User: The target is the SUI1 domain-containing protein from Pentapetalae, possibly just one domain of it.

Target sequence: MIGSEIEIPTHFDPFTEAKELGGVGAKEYIHIRIQQRNGKKKLTTVQGLKELGLEKILKDLKKELCCNGNVVQDKEHGKIIQLQGDHRKNVSQLLVQAGLVMKDQIKIHGF

Starting minibinder: GEEEMRARRNMYAAIRGMNEFMELARRRGISARDVRRVMRAYERIEESPASRRLFRRLRRLRRRILAAQ

How does the binder sit?

Model: All structures and effects on binding here are computed predictions, however plausible, and none is measured. In the binder's first helix, Arg8 forms a salt bridge with target Asp60. Tyr12 hydrogen-bonds to that aspartate and lies against target Ile57, Ala98 and Leu100, while Ile15 covers target Gly53 and Ile57. Binder Met18, Asn19, Met22 and Met39 gather around target Leu52. From the second helix, Tyr42 meets target Gly53 and Lys56, and from the third, Phe55 rests on target Ile8 and Phe12.

User: With this as the parent sequence, what does R44E do in the first round?

Model: R44E is predicted to be neutral, so the parent sequence stays. Neither arginine nor glutamate at this second-helix position touches the target steadily, which may be why reversing the charge matters little, although the pose shifts.

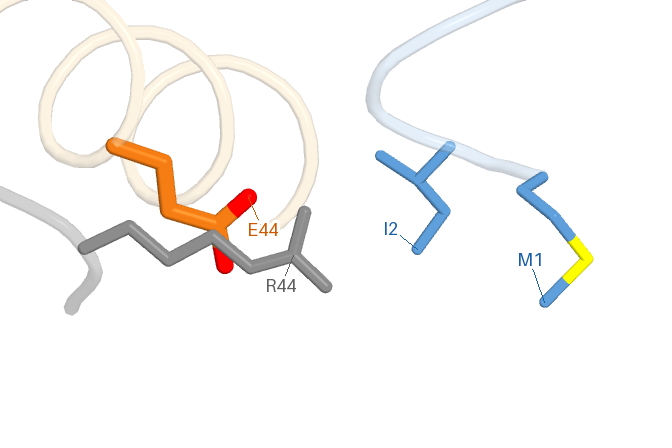
R44E near target Met1 and Ile2, with the old side chain gray, the new one orange and target residues blue. Only one of the repeated predictions is pictured each time, with dashes for its possible hydrogen bonds; the description keeps to bonds found in a majority of the models.

User: What about I15A, in the first helix?

Model: The prediction is severely damaging. Ile15 covers target Gly53 and Ile57, whereas with alanine no reliable binding arrangement emerges. A lone methyl group probably leaves that nonpolar patch unfilled.

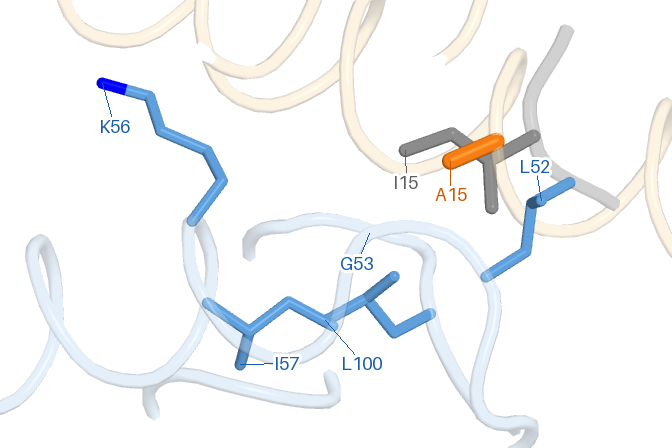
I15A with target Gly53, Lys56 and Ile57.

User: And Y42F?

Model: This mutation is predicted to be tolerated, without a gain that would carry it forward. Phenylalanine keeps tyrosine's contacts with target Gly53 and Lys56 and adds Leu52, suggesting that the hydroxyl is dispensable.

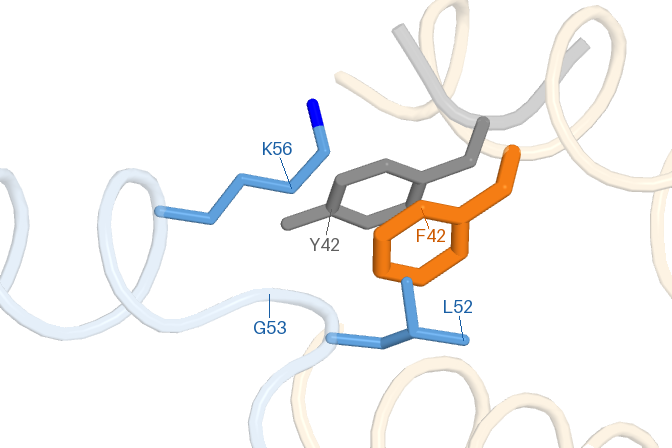
Y42F with target Leu52, Gly53 and Lys56.

User: How does R59I fare in the third helix?

Model: It is predicted to make little difference and is not kept. The arginine has no lasting target contact, and isoleucine only grazes target Phe12 and Pro14, probably burying too little surface to matter.

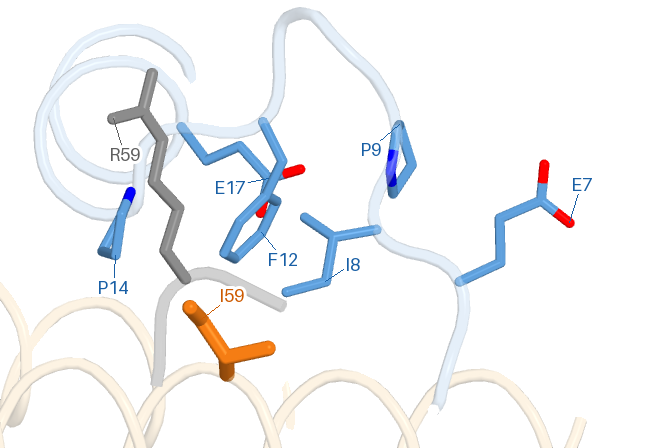
R59I with target Phe12, Pro14 and Glu17.

User: What happens with F55Y?

Model: F55Y is predicted to be strongly advantageous and enters the parent sequence. Phe55 rests on target Ile8 and Phe12, yet tyrosine has no steady partner there. The pose shifts: binder Met11 and Glu46 reach target Lys56, while Met11 leaves target Asp60 and Asn19 leaves target Leu52. The benefit may come from this repositioning, as no contact of the new hydroxyl explains it.

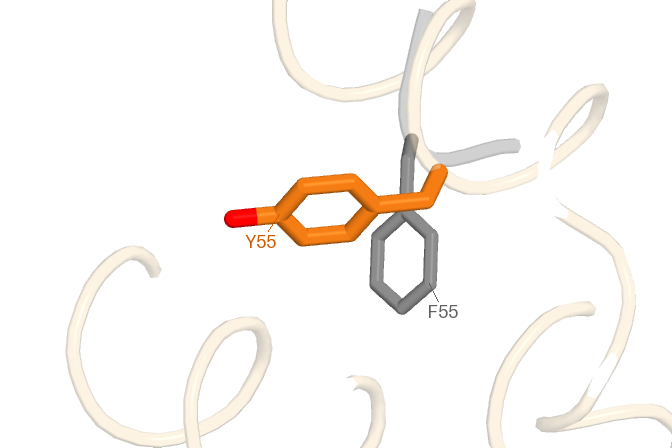
F55Y, with the old binder laid onto the new pose.

User: What does G17A do to this parent sequence?

Model: It is predicted to be damaging, so glycine stays. Neither residue at this first-helix position holds on to the target. Binder Asn19 and Met22 gain target Leu52, while Met11 loses target Lys56 and Tyr42 loses Leu52, a trade that leaves the cause unclear.

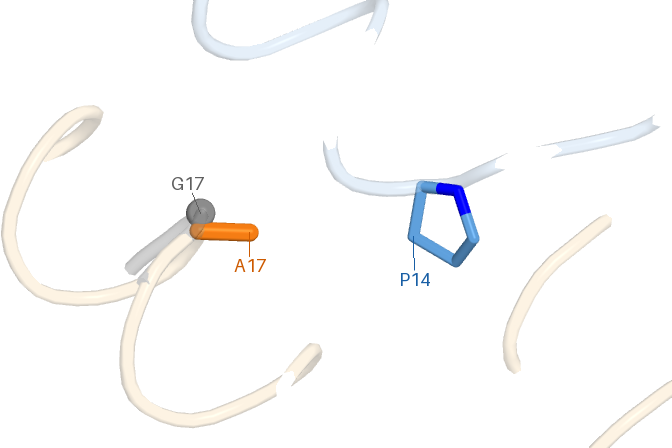
G17A near target Pro14.

User: How about Y12H?

Model: A heavily damaging effect is predicted. Histidine retains the hydrogen bond to target Asp60 and contacts with Ala98 and Leu100, but not Ile57. Its smaller, more polar ring may suit this largely nonpolar patch poorly. Binder Arg8 also ends up near the like charge of target Lys63.

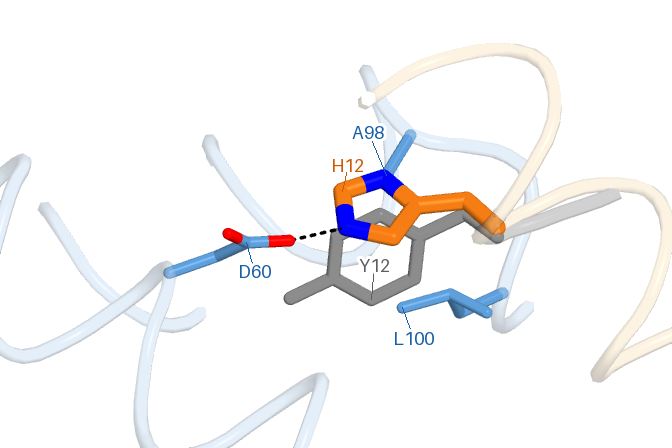
Y12H with target Asp60, Ala98 and Leu100.

User: And E46D, in the loop after the second helix?

Model: The shorter acid is predicted to be tolerated, leaving the parent sequence unchanged. Glutamate lies against target Lys56, while aspartate, in a different pose, forms a salt bridge with target Lys59. Either acid seems to suit these lysines.

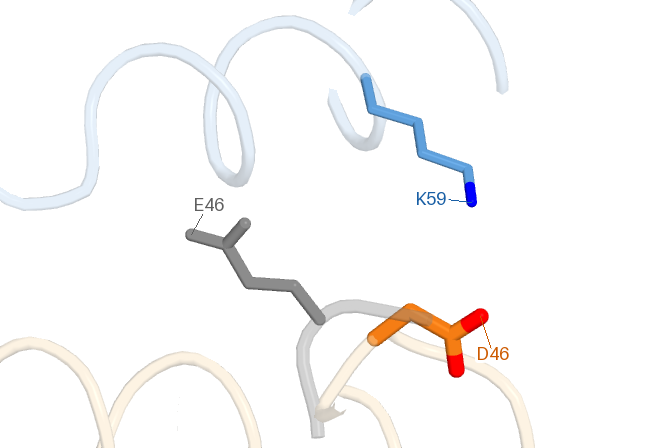
E46D with target Lys59.

User: What does Y12F give?

Model: Y12F is predicted to be damaging, though less so than histidine, and is dropped. Phenylalanine preserves the packing against target Ile57, Asp60, Ala98 and Leu100 but cannot hydrogen-bond to Asp60. Together, the two variants suggest that both tyrosine's large ring and its hydroxyl contribute.

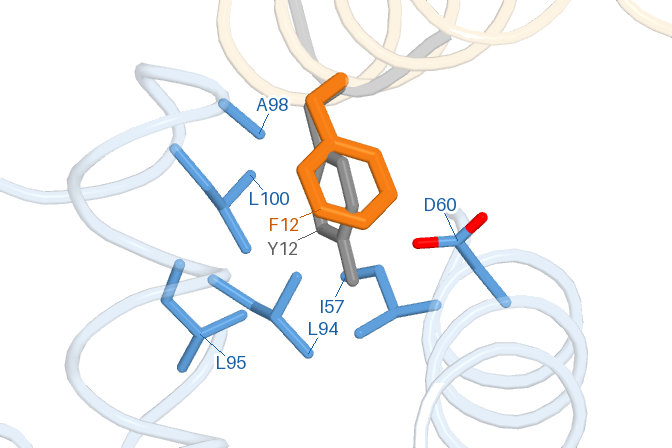
Y12F with target Ile57, Asp60, Ala98 and Leu100.

User: What about N19H, in the first helix?

Model: This mutation is predicted to be advantageous and joins F55Y in the parent sequence. Asn19 touches only target Lys50. In a new pose, histidine also lies against target Leu52 and hydrogen-bonds to its backbone. The ring may fit this loop better, but those contacts alone are not enough, since Asn19 also makes them with G17A and Y12F.

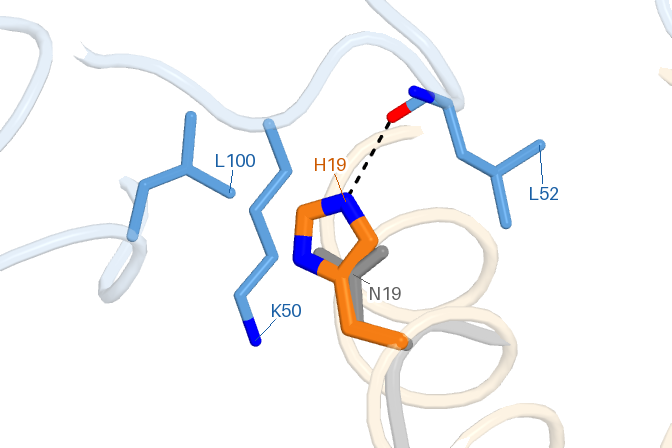
N19H with target Lys50, Leu52 and Leu100.

User: How does R8M fare on that background?

Model: It is predicted to be very damaging and is rejected. Arg8 now forms salt bridges with target Asp60 and Glu64. Methionine, in another pose, touches both and adds target Leu94 and Ala98, but the extra nonpolar contact apparently cannot replace the charge pairing.

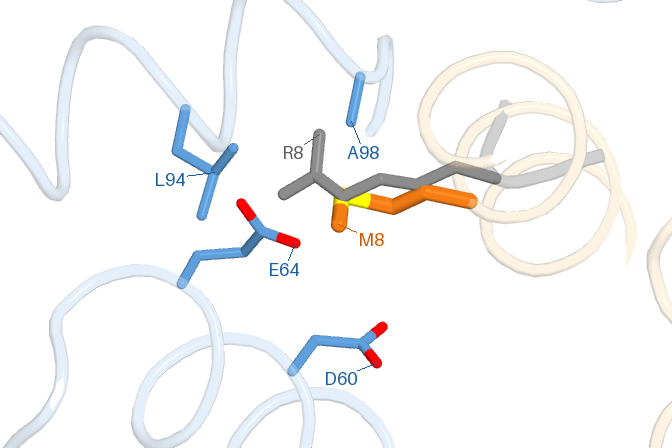
R8M with target Asp60, Glu64, Leu94 and Ala98.

User: And E46Y?

Model: Tyrosine here is predicted to be severely damaging, so glutamate remains. The salt bridge that Glu46 now makes with target Lys59 gives way to packing against target Lys56. Binder Tyr42 and Ile45 lose their hold on Lys56, so the bulky ring may be displacing its neighbors.

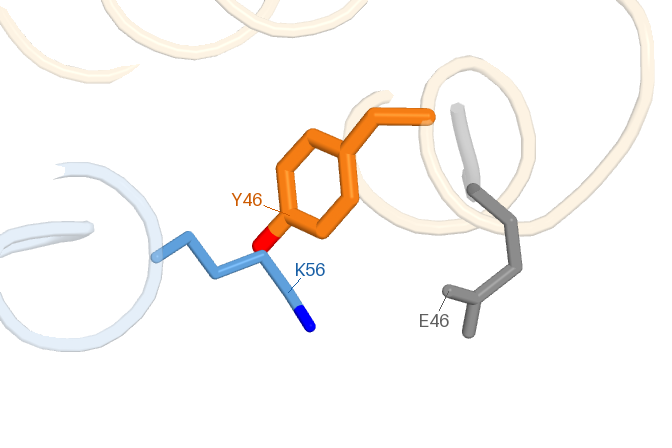
E46Y with target Lys56.

User: What does E43D do in the second helix?

Model: The predicted effect is neutral, and it is not adopted. Both residues hydrogen-bond to target Lys56 through their backbone, so side-chain length probably matters little. Binder Glu46 loses its salt bridge with target Lys59 at no evident cost, suggesting that this pairing is not essential.

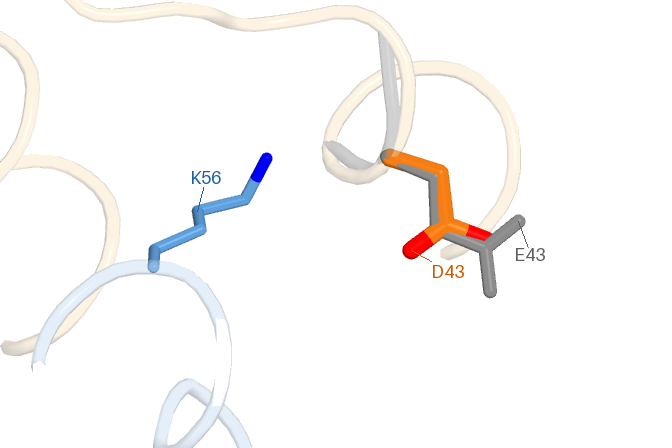
E43D with target Lys56.

User: How about E47D, in the loop?

Model: E47D is predicted to be highly damaging and is discarded. Glu47 forms a salt bridge with target Lys63, despite lying near the acidic target residues Asp60 and Glu64. Aspartate has no stable contact, probably because it is too short, and binder Glu46 loses its salt bridge too.

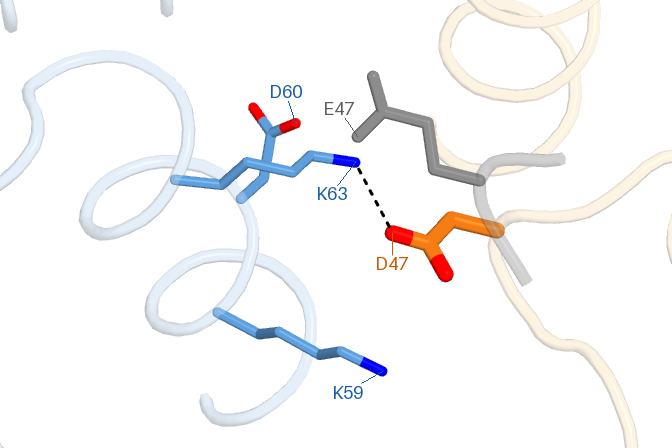
E47D with target Lys59, Asp60 and Lys63.

User: What happens with I15F?

Model: The prediction is strongly damaging, so isoleucine stays. Ile15 fits against target Gly53, Lys56 and Ile57, whereas phenylalanine yields no dependable pose. Taken with I15A, this suggests a snug site where alanine is too small and a ring too large.

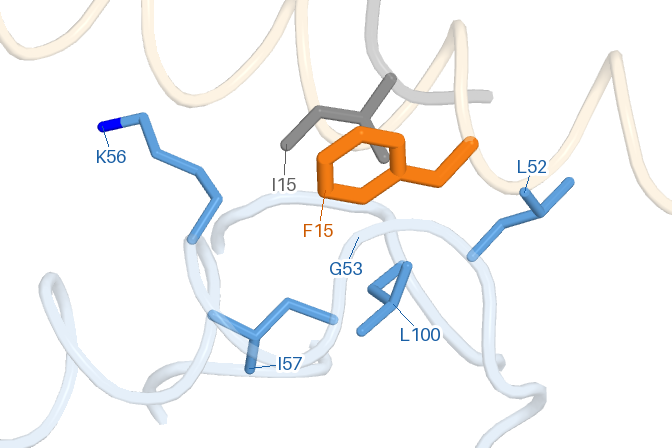
I15F with target Gly53, Lys56 and Ile57.

User: And R26Y, in the first helix?

Model: R26Y is predicted to be damaging and is left out. Neither side chain engages the target, so the effect is presumably indirect. As the pose shifts, binder Tyr42 and Ile45 let go of target Lys56, and Glu46 moves to it from target Lys59.

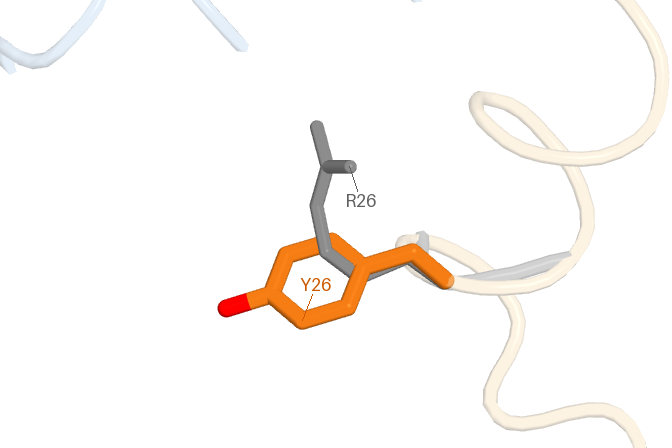
R26Y, with the old binder laid onto the new pose.

User: What does V35A do?

Model: It is predicted to be severely damaging, and valine is retained. Neither residue at this second-helix position has a steady target contact, yet the pose changes. Contacts do not explain this, though valine may help support the binder's own fold.

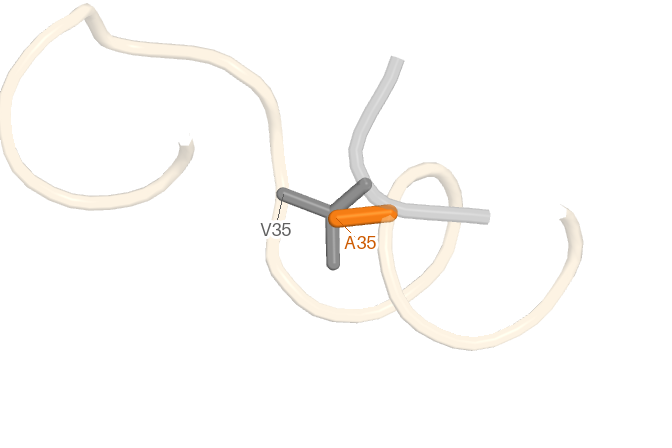
V35A, with the old binder laid onto the new pose.

User: How does Y42P fare?

Model: Proline is predicted to be very damaging and is not kept. Tyr42 lies against target Leu52 and Lys56, while the variant has no convincing pose. Unlike phenylalanine, proline removes the aromatic ring and probably distorts the second helix.

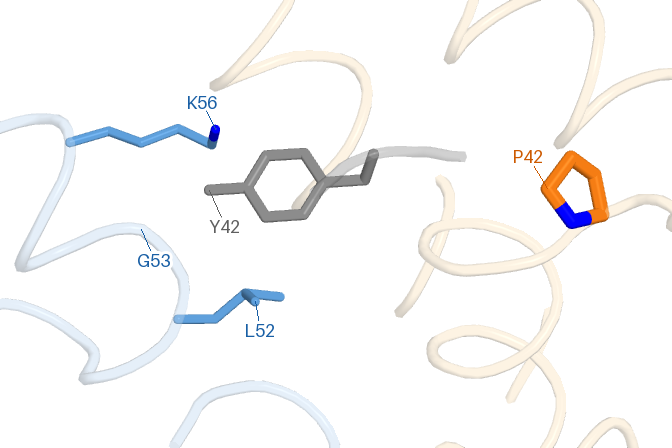
Y42P laid onto the earlier pose, with target Leu52, Gly53 and Lys56.

User: What about Y12K?

Model: A heavily damaging result is predicted, so tyrosine stays. Tyr12 hydrogen-bonds to target Asp60 and contacts Ala98 and Leu100, but with lysine no trustworthy pose is found. Although it could pair with Asp60, a flexible, charged chain is probably a poor substitute for the ring beside those nonpolar residues.

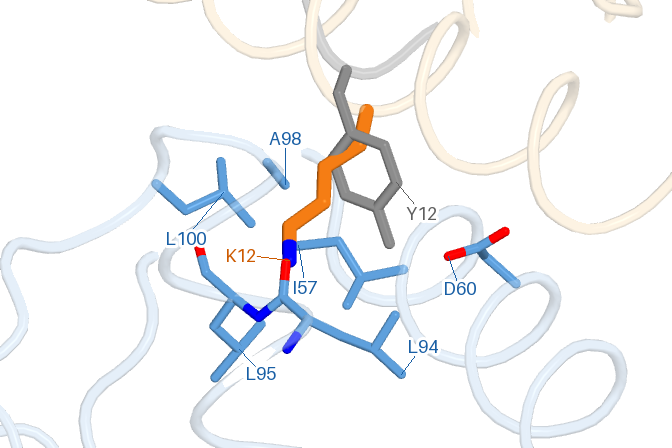
Y12K laid onto the earlier pose, with target Asp60, Ala98 and Leu100.

User: Which design comes out best, and what does this target want from a binder?

Model: The best carries F55Y+N19H and is predicted to bind far better than the start, with a confidently modelled interface.

Final sequence: GEEEMRARRNMYAAIRGMHEFMELARRRGISARDVRRVMRAYERIEESPASRRLYRRLRRLRRRILAAQ

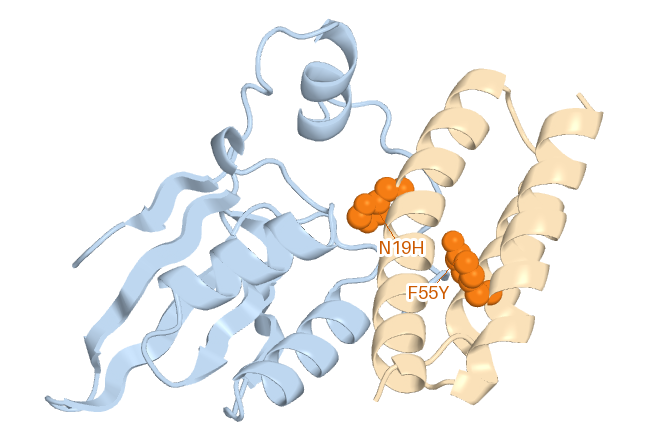
The final complex, with the target pale blue, the binder pale orange and the side chains changed by F55Y+N19H as orange spheres.

The predictions favor a first helix with arginine at 8 for target Asp60 and Glu64, and tyrosine at 12 to hydrogen-bond to Asp60 while covering target Ala98 and Leu100. They also favor isoleucine at 15 against target Gly53, Lys56 and Ile57, and histidine at 19 beside target Lys50 and Leu52.

Elsewhere in the binder, they favor an aromatic ring at 42 for target Leu52 and Lys56, either acid at 46, and glutamate at 47 to reach target Lys63. Tyrosine is preferred at 55, though it has no steady target contact.

They argue against removing the charge at 8, replacing Tyr12, shrinking or enlarging Ile15, putting proline at 42 or tyrosine at 46, and shortening Glu47. Binder positions 43, 44 and 59 accept the substitutions tried, but lying outside the interface does not make a position free to change, as the predicted costs of G17A, R26Y and V35A show.